# Side-chain swaps in a nanobody against 4-hydroxybenzoyl-CoA thioesterase

The target is a bacterial 4-hydroxybenzoyl-CoA thioesterase.

Target sequence: MFKINMQVRDYECDLQGIVNNAVYMNYLEHARHEFLLDNNVNFVELSQQGIDLVVVKAEIEFKKSLKPADKFYVTILAKLDGRVRMKFIQNIFLEDGTLIVSATITGVVTKNGRPIKPNLGFL

Starting nanobody: QVQLQESGGGLVQSGGSLRLSCAASRNNSDIFVMGWYRQAPGNQRELVASIFFGGSTYYVDSVKGRFTISRDIAENTVYLQMNSLNPEDTAVYYCKGKVQTEYGVYDYWGKGTQVTVSS

Computed backbone of the complex, before any changes:
């Protein structure tokens, strides 16, 4: 189980004073990037070799809203999904444990645009 | 299923200390955060402190500097050391564990242990 702490920034909020729904995708992506680095996988470097992680599906349930200056954490559980897909089960919680977002992100590892079996060492 | 059992509650004088324990018995493998909550009569249950099994901790402001959450990984037990207690700390204290699976997030609660701080 991976966890990263984050905080809402003022510019991420809409006119109603809550985080815009699209911004949650950015939180989830940042968490995936840090998770992969923590597992010695750097897609900036791999992309230079033609190896990319492509998100092909995002399933997101918005349960509650984040507000300006809220501190939260994102959790990640990663698994294989068939021969070429990966799933990232991600949740966003307030520091007090309140569930904010429940998400499943499906990715495919490609080499030169062609799907390959993910051999990332941590699955 | 995760089962949580609190112990260590009781009656203590103002200024005193207590140590609460929360033992996870059976099926403990996937709890990623453990927390202590409390509920005084007429109030909502509120978070007091939590510990992520990577070691990071969180405290509400009203207990910072007085309470310390810790864990014993080998014993699957989380502790709440409560120092400098005052009558406002009187409540039922509950342990909660969170489990994250591919099917969802599940909360498991203990049955609670009474802490009473006399003046």
């Amino acid at each position: 189980m991976f966890k990263i702490n984050m905080q809402v920034r003022d510019y991420e909020c809409d006119l109603q004073g809550i985080v815009n729904n699209a911004v949650y995708m950015n939180y989830l992506e940042h968490a995936r990037h840090e998770f992969l680095l923590d597992n010695n996988v750097n897609f900036v470097e791999l992309s230079q070799q033609g190896i990319d992680l492509v998100v092909v599906k995002a399933e997101i349930e918005f349960k509650k809203s984040l507000k300006p200056a809220d501190k939260f954490y994102v959790t990640i559980l990663a698994k294989l999904d068939g021969r070429v897909r990966m799933k990232f089960i991600q949740n966003i919680f307030l520091e007090d444990g309140t569930l904010i977002v429940s998400a499943t992100i499906t990715g495919v590892v490609t080499k030169n645009g062609r799907p390959i079996k993910p051999n990332l060492g941590f699955l | 299923q995760v089962q949580l059992q609190e112990s260590g509650g009781g009656l203590v004088q103002s200024g005193g200390s207590l140590r609460l324990s929360c033992a996870a018995s059976r099926n403990n493998s996937d709890i990623f955060v453990m927390g202590w909550y409390r509920q005084a009569p007429g109030n909502q249950r509120e978070l007091v402190a939590s510990i992520f099994f990577g070691g990071s901790t969180y405290y509400v402001d009203s207990v910072k500097g007085r309470f310390t959450i810790s864990r014993d990984i080998a014993e699957n037990t989380v502790y709440l050391q409560m120092n400098s207690l005052n009558p406002e700390d009187t409540a039922v204290y509950y342990c909660k564990g969170k489990v994250q699976t591919e099917y969802g997030v599940y909360d498991y609660w203990g049955k609670g242990t009474q802490v009473t701080v006399s003046s």

All structures here are computer models, and the effects on binding are predicted from them rather than measured.

## F32V

In the starting nanobody, Phe32 of CDR1 rests against the target's Met1, Thr75 and Phe93. Swapping it for valine is predicted to strengthen binding greatly, and the result becomes the working design.

Val32 retains Met1 and Phe93 but leaves Thr75. The binder's Val33, Ser50 and Phe52 now reach the target's Gly97, Asp96 backbone and Phe93, respectively, while its Gln100 lets go of Met1 and the Ile89 backbone. A smaller side chain may let neighboring residues settle against the target's Asp96–Gly97 loop.

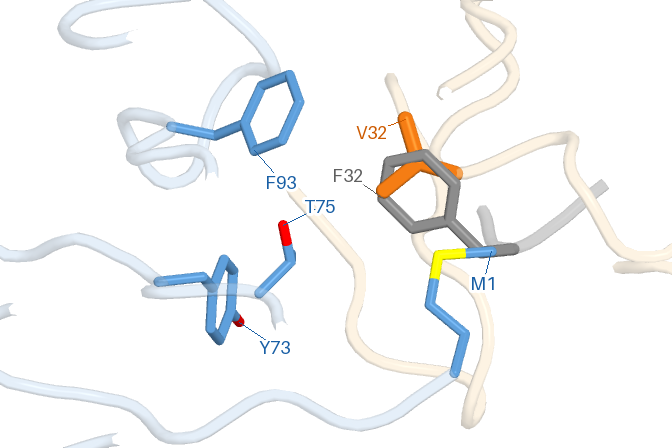
F32V, with the old side chain in gray, the new one in orange, and target residues Met1, Tyr73, Thr75 and Phe93 in blue. In every panel, a dashed line is a polar contact in that particular model; the text goes by what most predictions agree on, which may be fewer bonds.

## F53R

Phe53 in CDR2 contacts the target's Met1, Phe2, Lys3 and Thr75, and its backbone hydrogen-bonds to Lys3. With arginine here, the nanobody is a far poorer predicted binder, so phenylalanine stays.

The variant cannot be placed reliably on the target, leaving no contacts to interpret. Trading a hydrophobic ring for a positive charge near Lys3 is a plausible cause.

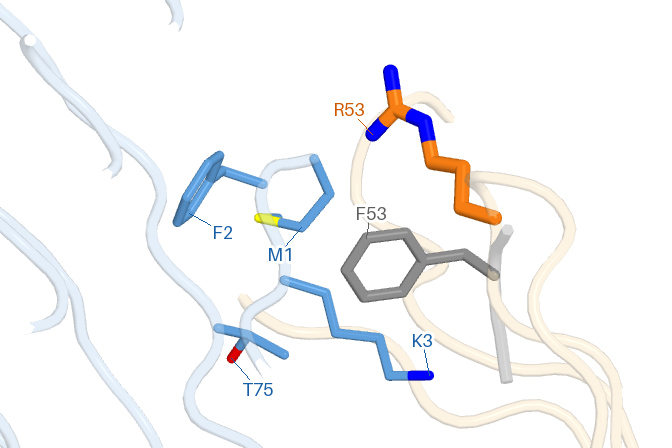
F53R beside target residues Met1, Phe2, Lys3 and Thr75.

## F53G

This step removes the same ring from the target's N-terminal residues and Thr75, leaving glycine. The swap is computed to be strongly unfavorable and is dropped.

Gly53 makes no lasting contact, and the binder's Phe52 loses the target's Glu95. The lost packing probably dominates, perhaps compounded by a more flexible loop.

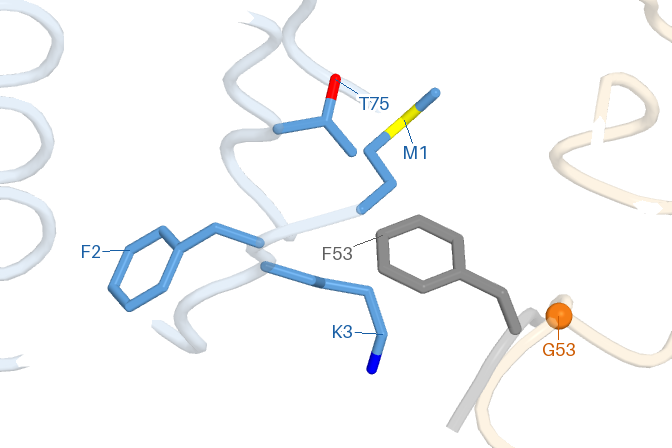
F53G with the target's Met1, Phe2, Lys3 and Thr75.

## F53Y

Tyrosine adds a hydroxyl to the binder's Phe53 ring, which lies against target residues Met1, Phe2, Lys3 and Thr75. This is expected to hurt binding badly, and the working design is unchanged.

Tyr53 hydrogen-bonds to the backbone of Met1, Phe2 and Lys3 but no longer nestles against Phe2 or Thr75. The binder's Ser56 also loses its hydrogen bond to the target's Tyr73. The new bonds may not repay the cost of disturbing the ring's fit and stripping water from the hydroxyl.

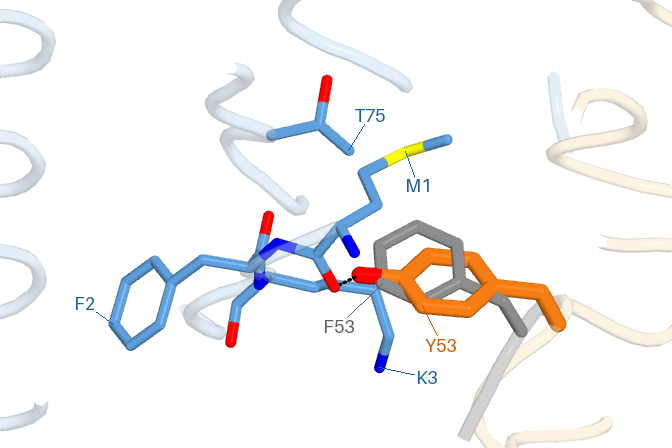
F53Y near target residues Met1, Phe2, Lys3 and Thr75.

## G54D

Gly54 in CDR2 only grazes the target's Lys3. Aspartate in its place gives a better predicted binder, and the working design becomes F32V/G54D.

Asp54 lies against Lys3 and forms a salt bridge with it. The charge pairing appears to outweigh nearby losses: the binder's Phe52, Phe53 and Ser56 part from the target's Glu95, Thr75 and Tyr73, respectively.

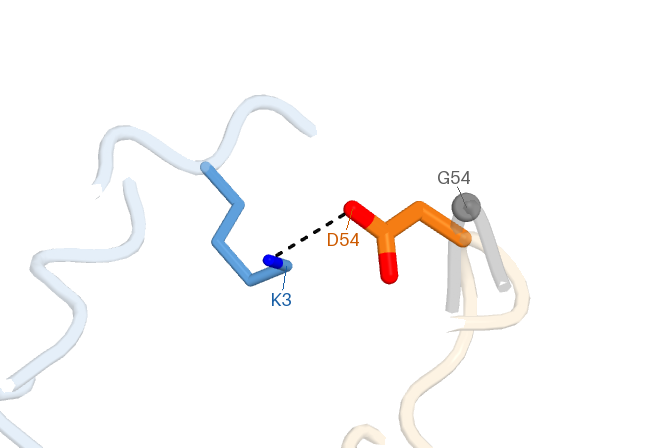
G54D beside the target's Lys3.

## V105L

In CDR3, Val105 sits against the target's Asn91, Phe93 and Leu99. Lengthening it to leucine leaves predicted binding about the same, so valine is retained.

Leu105 keeps Phe93 and Leu99 but not Asn91. The binder's Val33 loses the target's Gly97, and its Gln100 loses a hydrogen bond to Thr75 and packing against Asn91. Either aliphatic side chain seems able to cover the hydrophobic part of this patch.

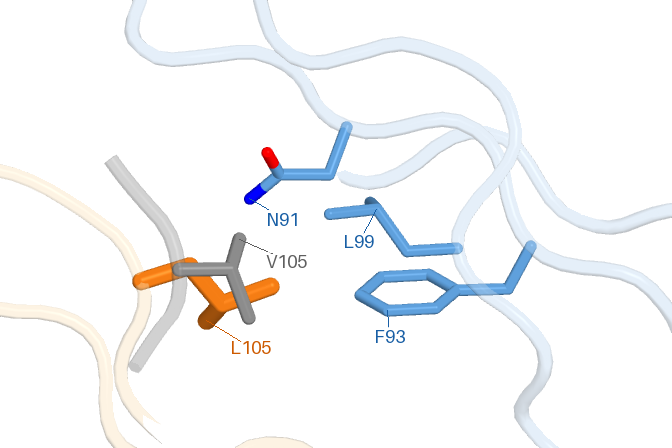
V105L with target residues Asn91, Phe93 and Leu99.

## F53I

The binder's Phe53, now touching the target's Met1, Phe2 and Lys3, is swapped for isoleucine. The change is predicted to weaken binding and is set aside.

Ile53 merely brushes Met1. Elsewhere, the binder's Val33 and Lys98 gain the target's Phe93 and Gly97, while Val105 leaves Asn91. Hydrophobicity alone seems insufficient, probably because a branched chain lacks the ring's reach and flat face.

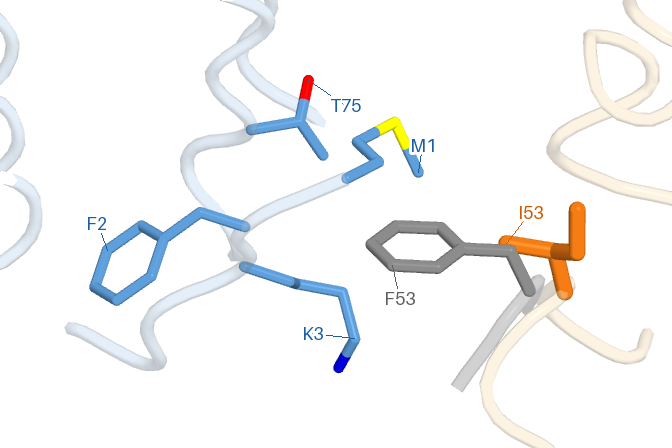
F53I alongside the target's Met1, Phe2, Lys3 and Thr75.

## G104P

Gly104 in CDR3 makes only glancing contact with the target's Ser102. Proline here is computed to be highly unfavorable, and glycine remains.

Pro104 has no consistent partner on the target, and the binder's Val33 loses the target's Gly97. These small changes do not explain so large an effect. Proline may forbid a backbone shape that CDR3 needs.

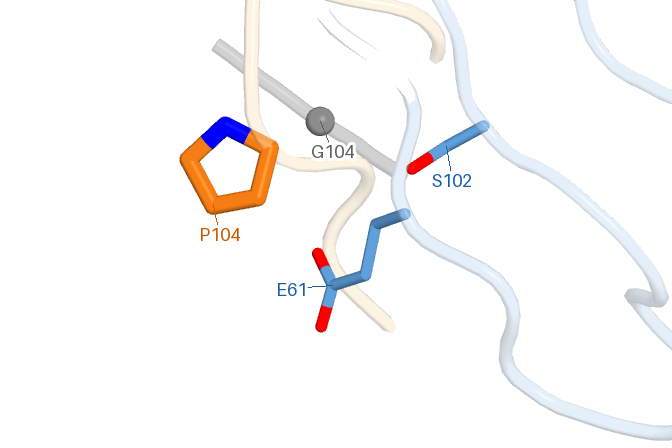
G104P with target residues Glu61 and Ser102.

## S56A

Ser56 in CDR2 hydrogen-bonds to the target's Lys3, and alanine removes its hydroxyl. The swap is expected neither to help nor to hurt appreciably, and it is not adopted.

Ala56 only skims the target's Lys3 and Tyr73, while the binder's Gln100 regains the target's Met1. The hydrogen bond seems dispensable, perhaps because Asp54 already pairs with the lysine.

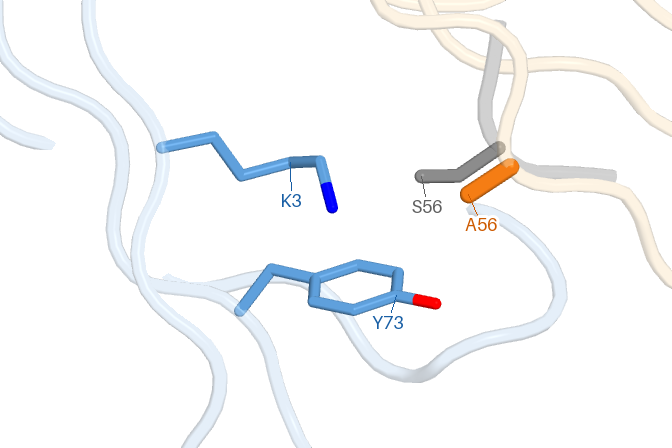
S56A near the target's Lys3 and Tyr73.

## V32F

This step restores phenylalanine in place of the binder's Val32, which touches the target's Met1 and Phe93, now with Asp54 present. The reversion is a poorer predicted binder, so valine stays.

Phe32 recovers the target's Thr75, and the binder's Lys98 and Gln100 pick up contacts. However, Val33, Ser50 and Phe52 give up those they gained in the first step. This supports the idea that the ring holds its neighbors away from the target.

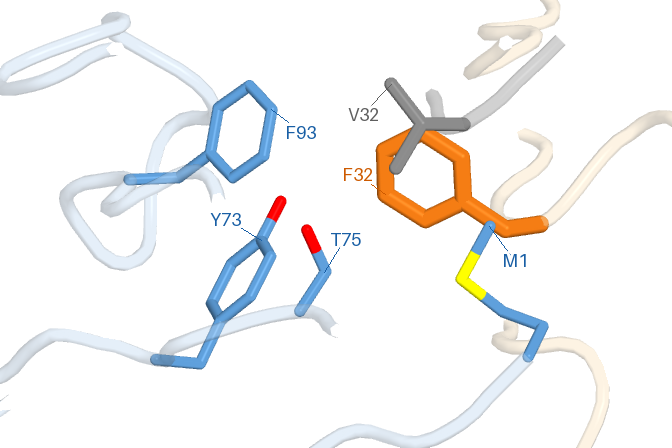
V32F with target residues Met1, Tyr73, Thr75 and Phe93.

## F53L

Leucine replaces the binder's Phe53 against the target's Met1, Phe2 and Lys3. Binding is predicted to weaken, and the working design keeps its ring.

Like isoleucine, Leu53 has only marginal contact with Met1. The binder's Val33 and Lys98 again gain contacts, while Gln100 and Val105 stop pressing against the target's Asn91. Moving the branch point apparently does not recover the fit of phenylalanine.

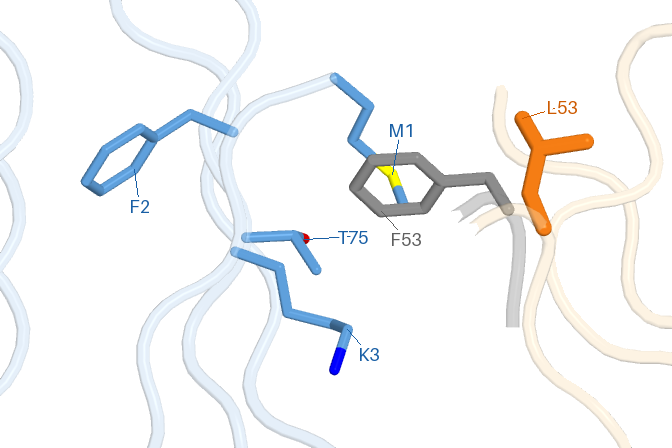
F53L beside the target's Met1, Phe2, Lys3 and Thr75.

## D54L

The binder's Asp54, salt-bridged to the target's Lys3, is swapped for leucine, which is similar in shape but uncharged. This is expected to hurt binding severely, so aspartate is kept.

Leu54 still lies against Lys3, and the salt bridge is the only contact lost. That points to charge, more than bulk, as the useful property at this position.

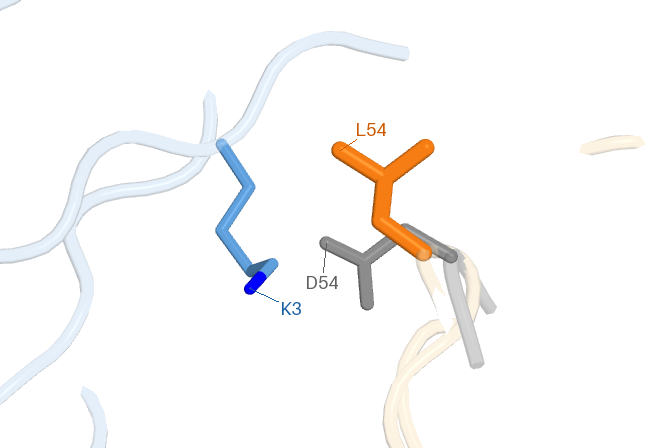
D54L next to target residue Lys3.

## V32L

Val32 of CDR1, in contact with the target's Met1 and Phe93, grows to leucine. The swap is computed to be roughly neutral and is not carried forward.

Leu32 holds both partners. The binder's Val33 gains the target's Phe93, Phe53 exchanges Phe2 for Thr75, and Gln100 loses contacts with Thr75 and Asn91. The site seems to accept a somewhat larger aliphatic group more readily than a rigid ring.

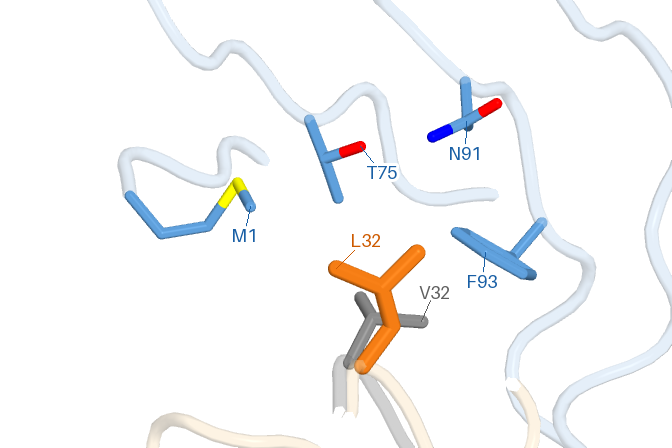
V32L with target residues Met1, Thr75, Asn91 and Phe93.

## Q100L

Gln100 in CDR3 hydrogen-bonds to the target's Thr75 and Asn91 and leans on Ile89 and Asn91. Leucine gives a comparable predicted binder, and glutamine remains.

Leu100 instead meets the target's Leu77 and Ile89, while the binder's Phe53, Glu102 and Val105 lose Phe2, Ile89 and Asn91, respectively. On this mixed surface, hydrophobic contact may compensate for the missing hydrogen bonds.

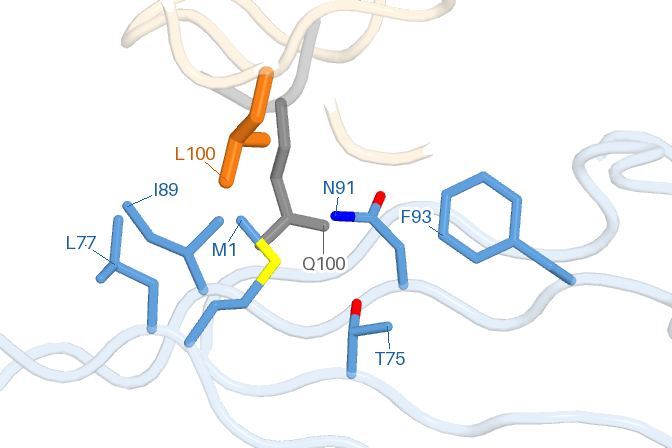
Q100L among the target's Met1, Thr75, Leu77, Ile89, Asn91 and Phe93.

## F52E

Phe52 in CDR2 spans the target's Lys3, Tyr73, Phe93 and Gly97. A swap to glutamate is computed to be unfavorable and is discarded.

Glu52 forms a salt bridge with Lys3 and keeps Tyr73, but loses Phe93 and Gly97. The binder's Val33 and Ser50 release the target's Asp96–Gly97 loop, and Phe53 leaves Phe2. With Asp54 already beside Lys3, another acid probably adds too little to replace the ring.

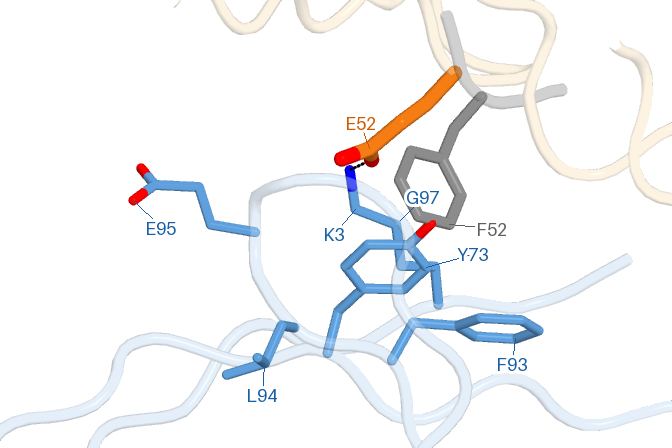
F52E with target residues Lys3, Tyr73, Phe93, Leu94, Glu95 and Gly97.

## T101F

Thr101 in CDR3 lies just within reach of the target's Ile89. Phenylalanine here is predicted to make little difference to binding, so threonine stays.

Phe101 finds no stable contact. The binder's Gln100 gains the target's Met1 while losing contacts with Thr75 and Asn91, and Glu102 leaves Ile89. The added ring probably faces solvent.

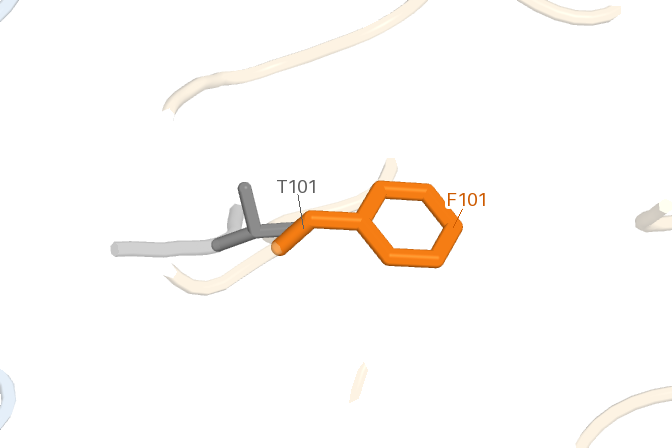
T101F, with no target residue near enough to be drawn.

## The final design and what the predictions favor

The best design overall is F32V/G54D, a far better predicted binder than the starting nanobody, and its interface is modelled with confidence.

Final sequence: QVQLQESGGGLVQSGGSLRLSCAASRNNSDIVVMGWYRQAPGNQRELVASIFFDGSTYYVDSVKGRFTISRDIAENTVYLQMNSLNPEDTAVYYCKGKVQTEYGVYDYWGKGTQVTVSS

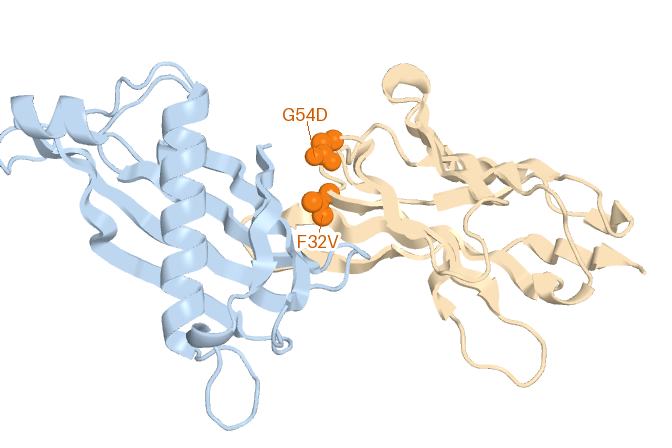
The final complex, with the target in pale blue, the binder in pale orange and the F32V/G54D side chains as orange spheres.

At the target's N-terminus, the predictions favor phenylalanine at binder position 53, against Met1, Phe2 and Lys3, and aspartate at 54, paired with Lys3. Around the target's Phe93, they favor the Phe52 ring and an aliphatic residue, valine or leucine, at positions 32 and 105.

The binder's Val33, Leu47, Ser50 and Tyr58 line the target's Glu95–Gly97 loop, and its Glu102 forms salt bridges with the target's Lys79 and Lys87, although no swap tests these positions. Alanine at 56, leucine at 100 and phenylalanine at 101 are tolerated without predicted gain.

The predictions argue against phenylalanine at 32, glutamate at 52, loss of the negative charge at 54 and proline at 104. They also disfavor every tested replacement of Phe53, even tyrosine. On this surface, a new hydrogen bond or salt bridge is not expected to help when it costs the fit of a well-seated ring.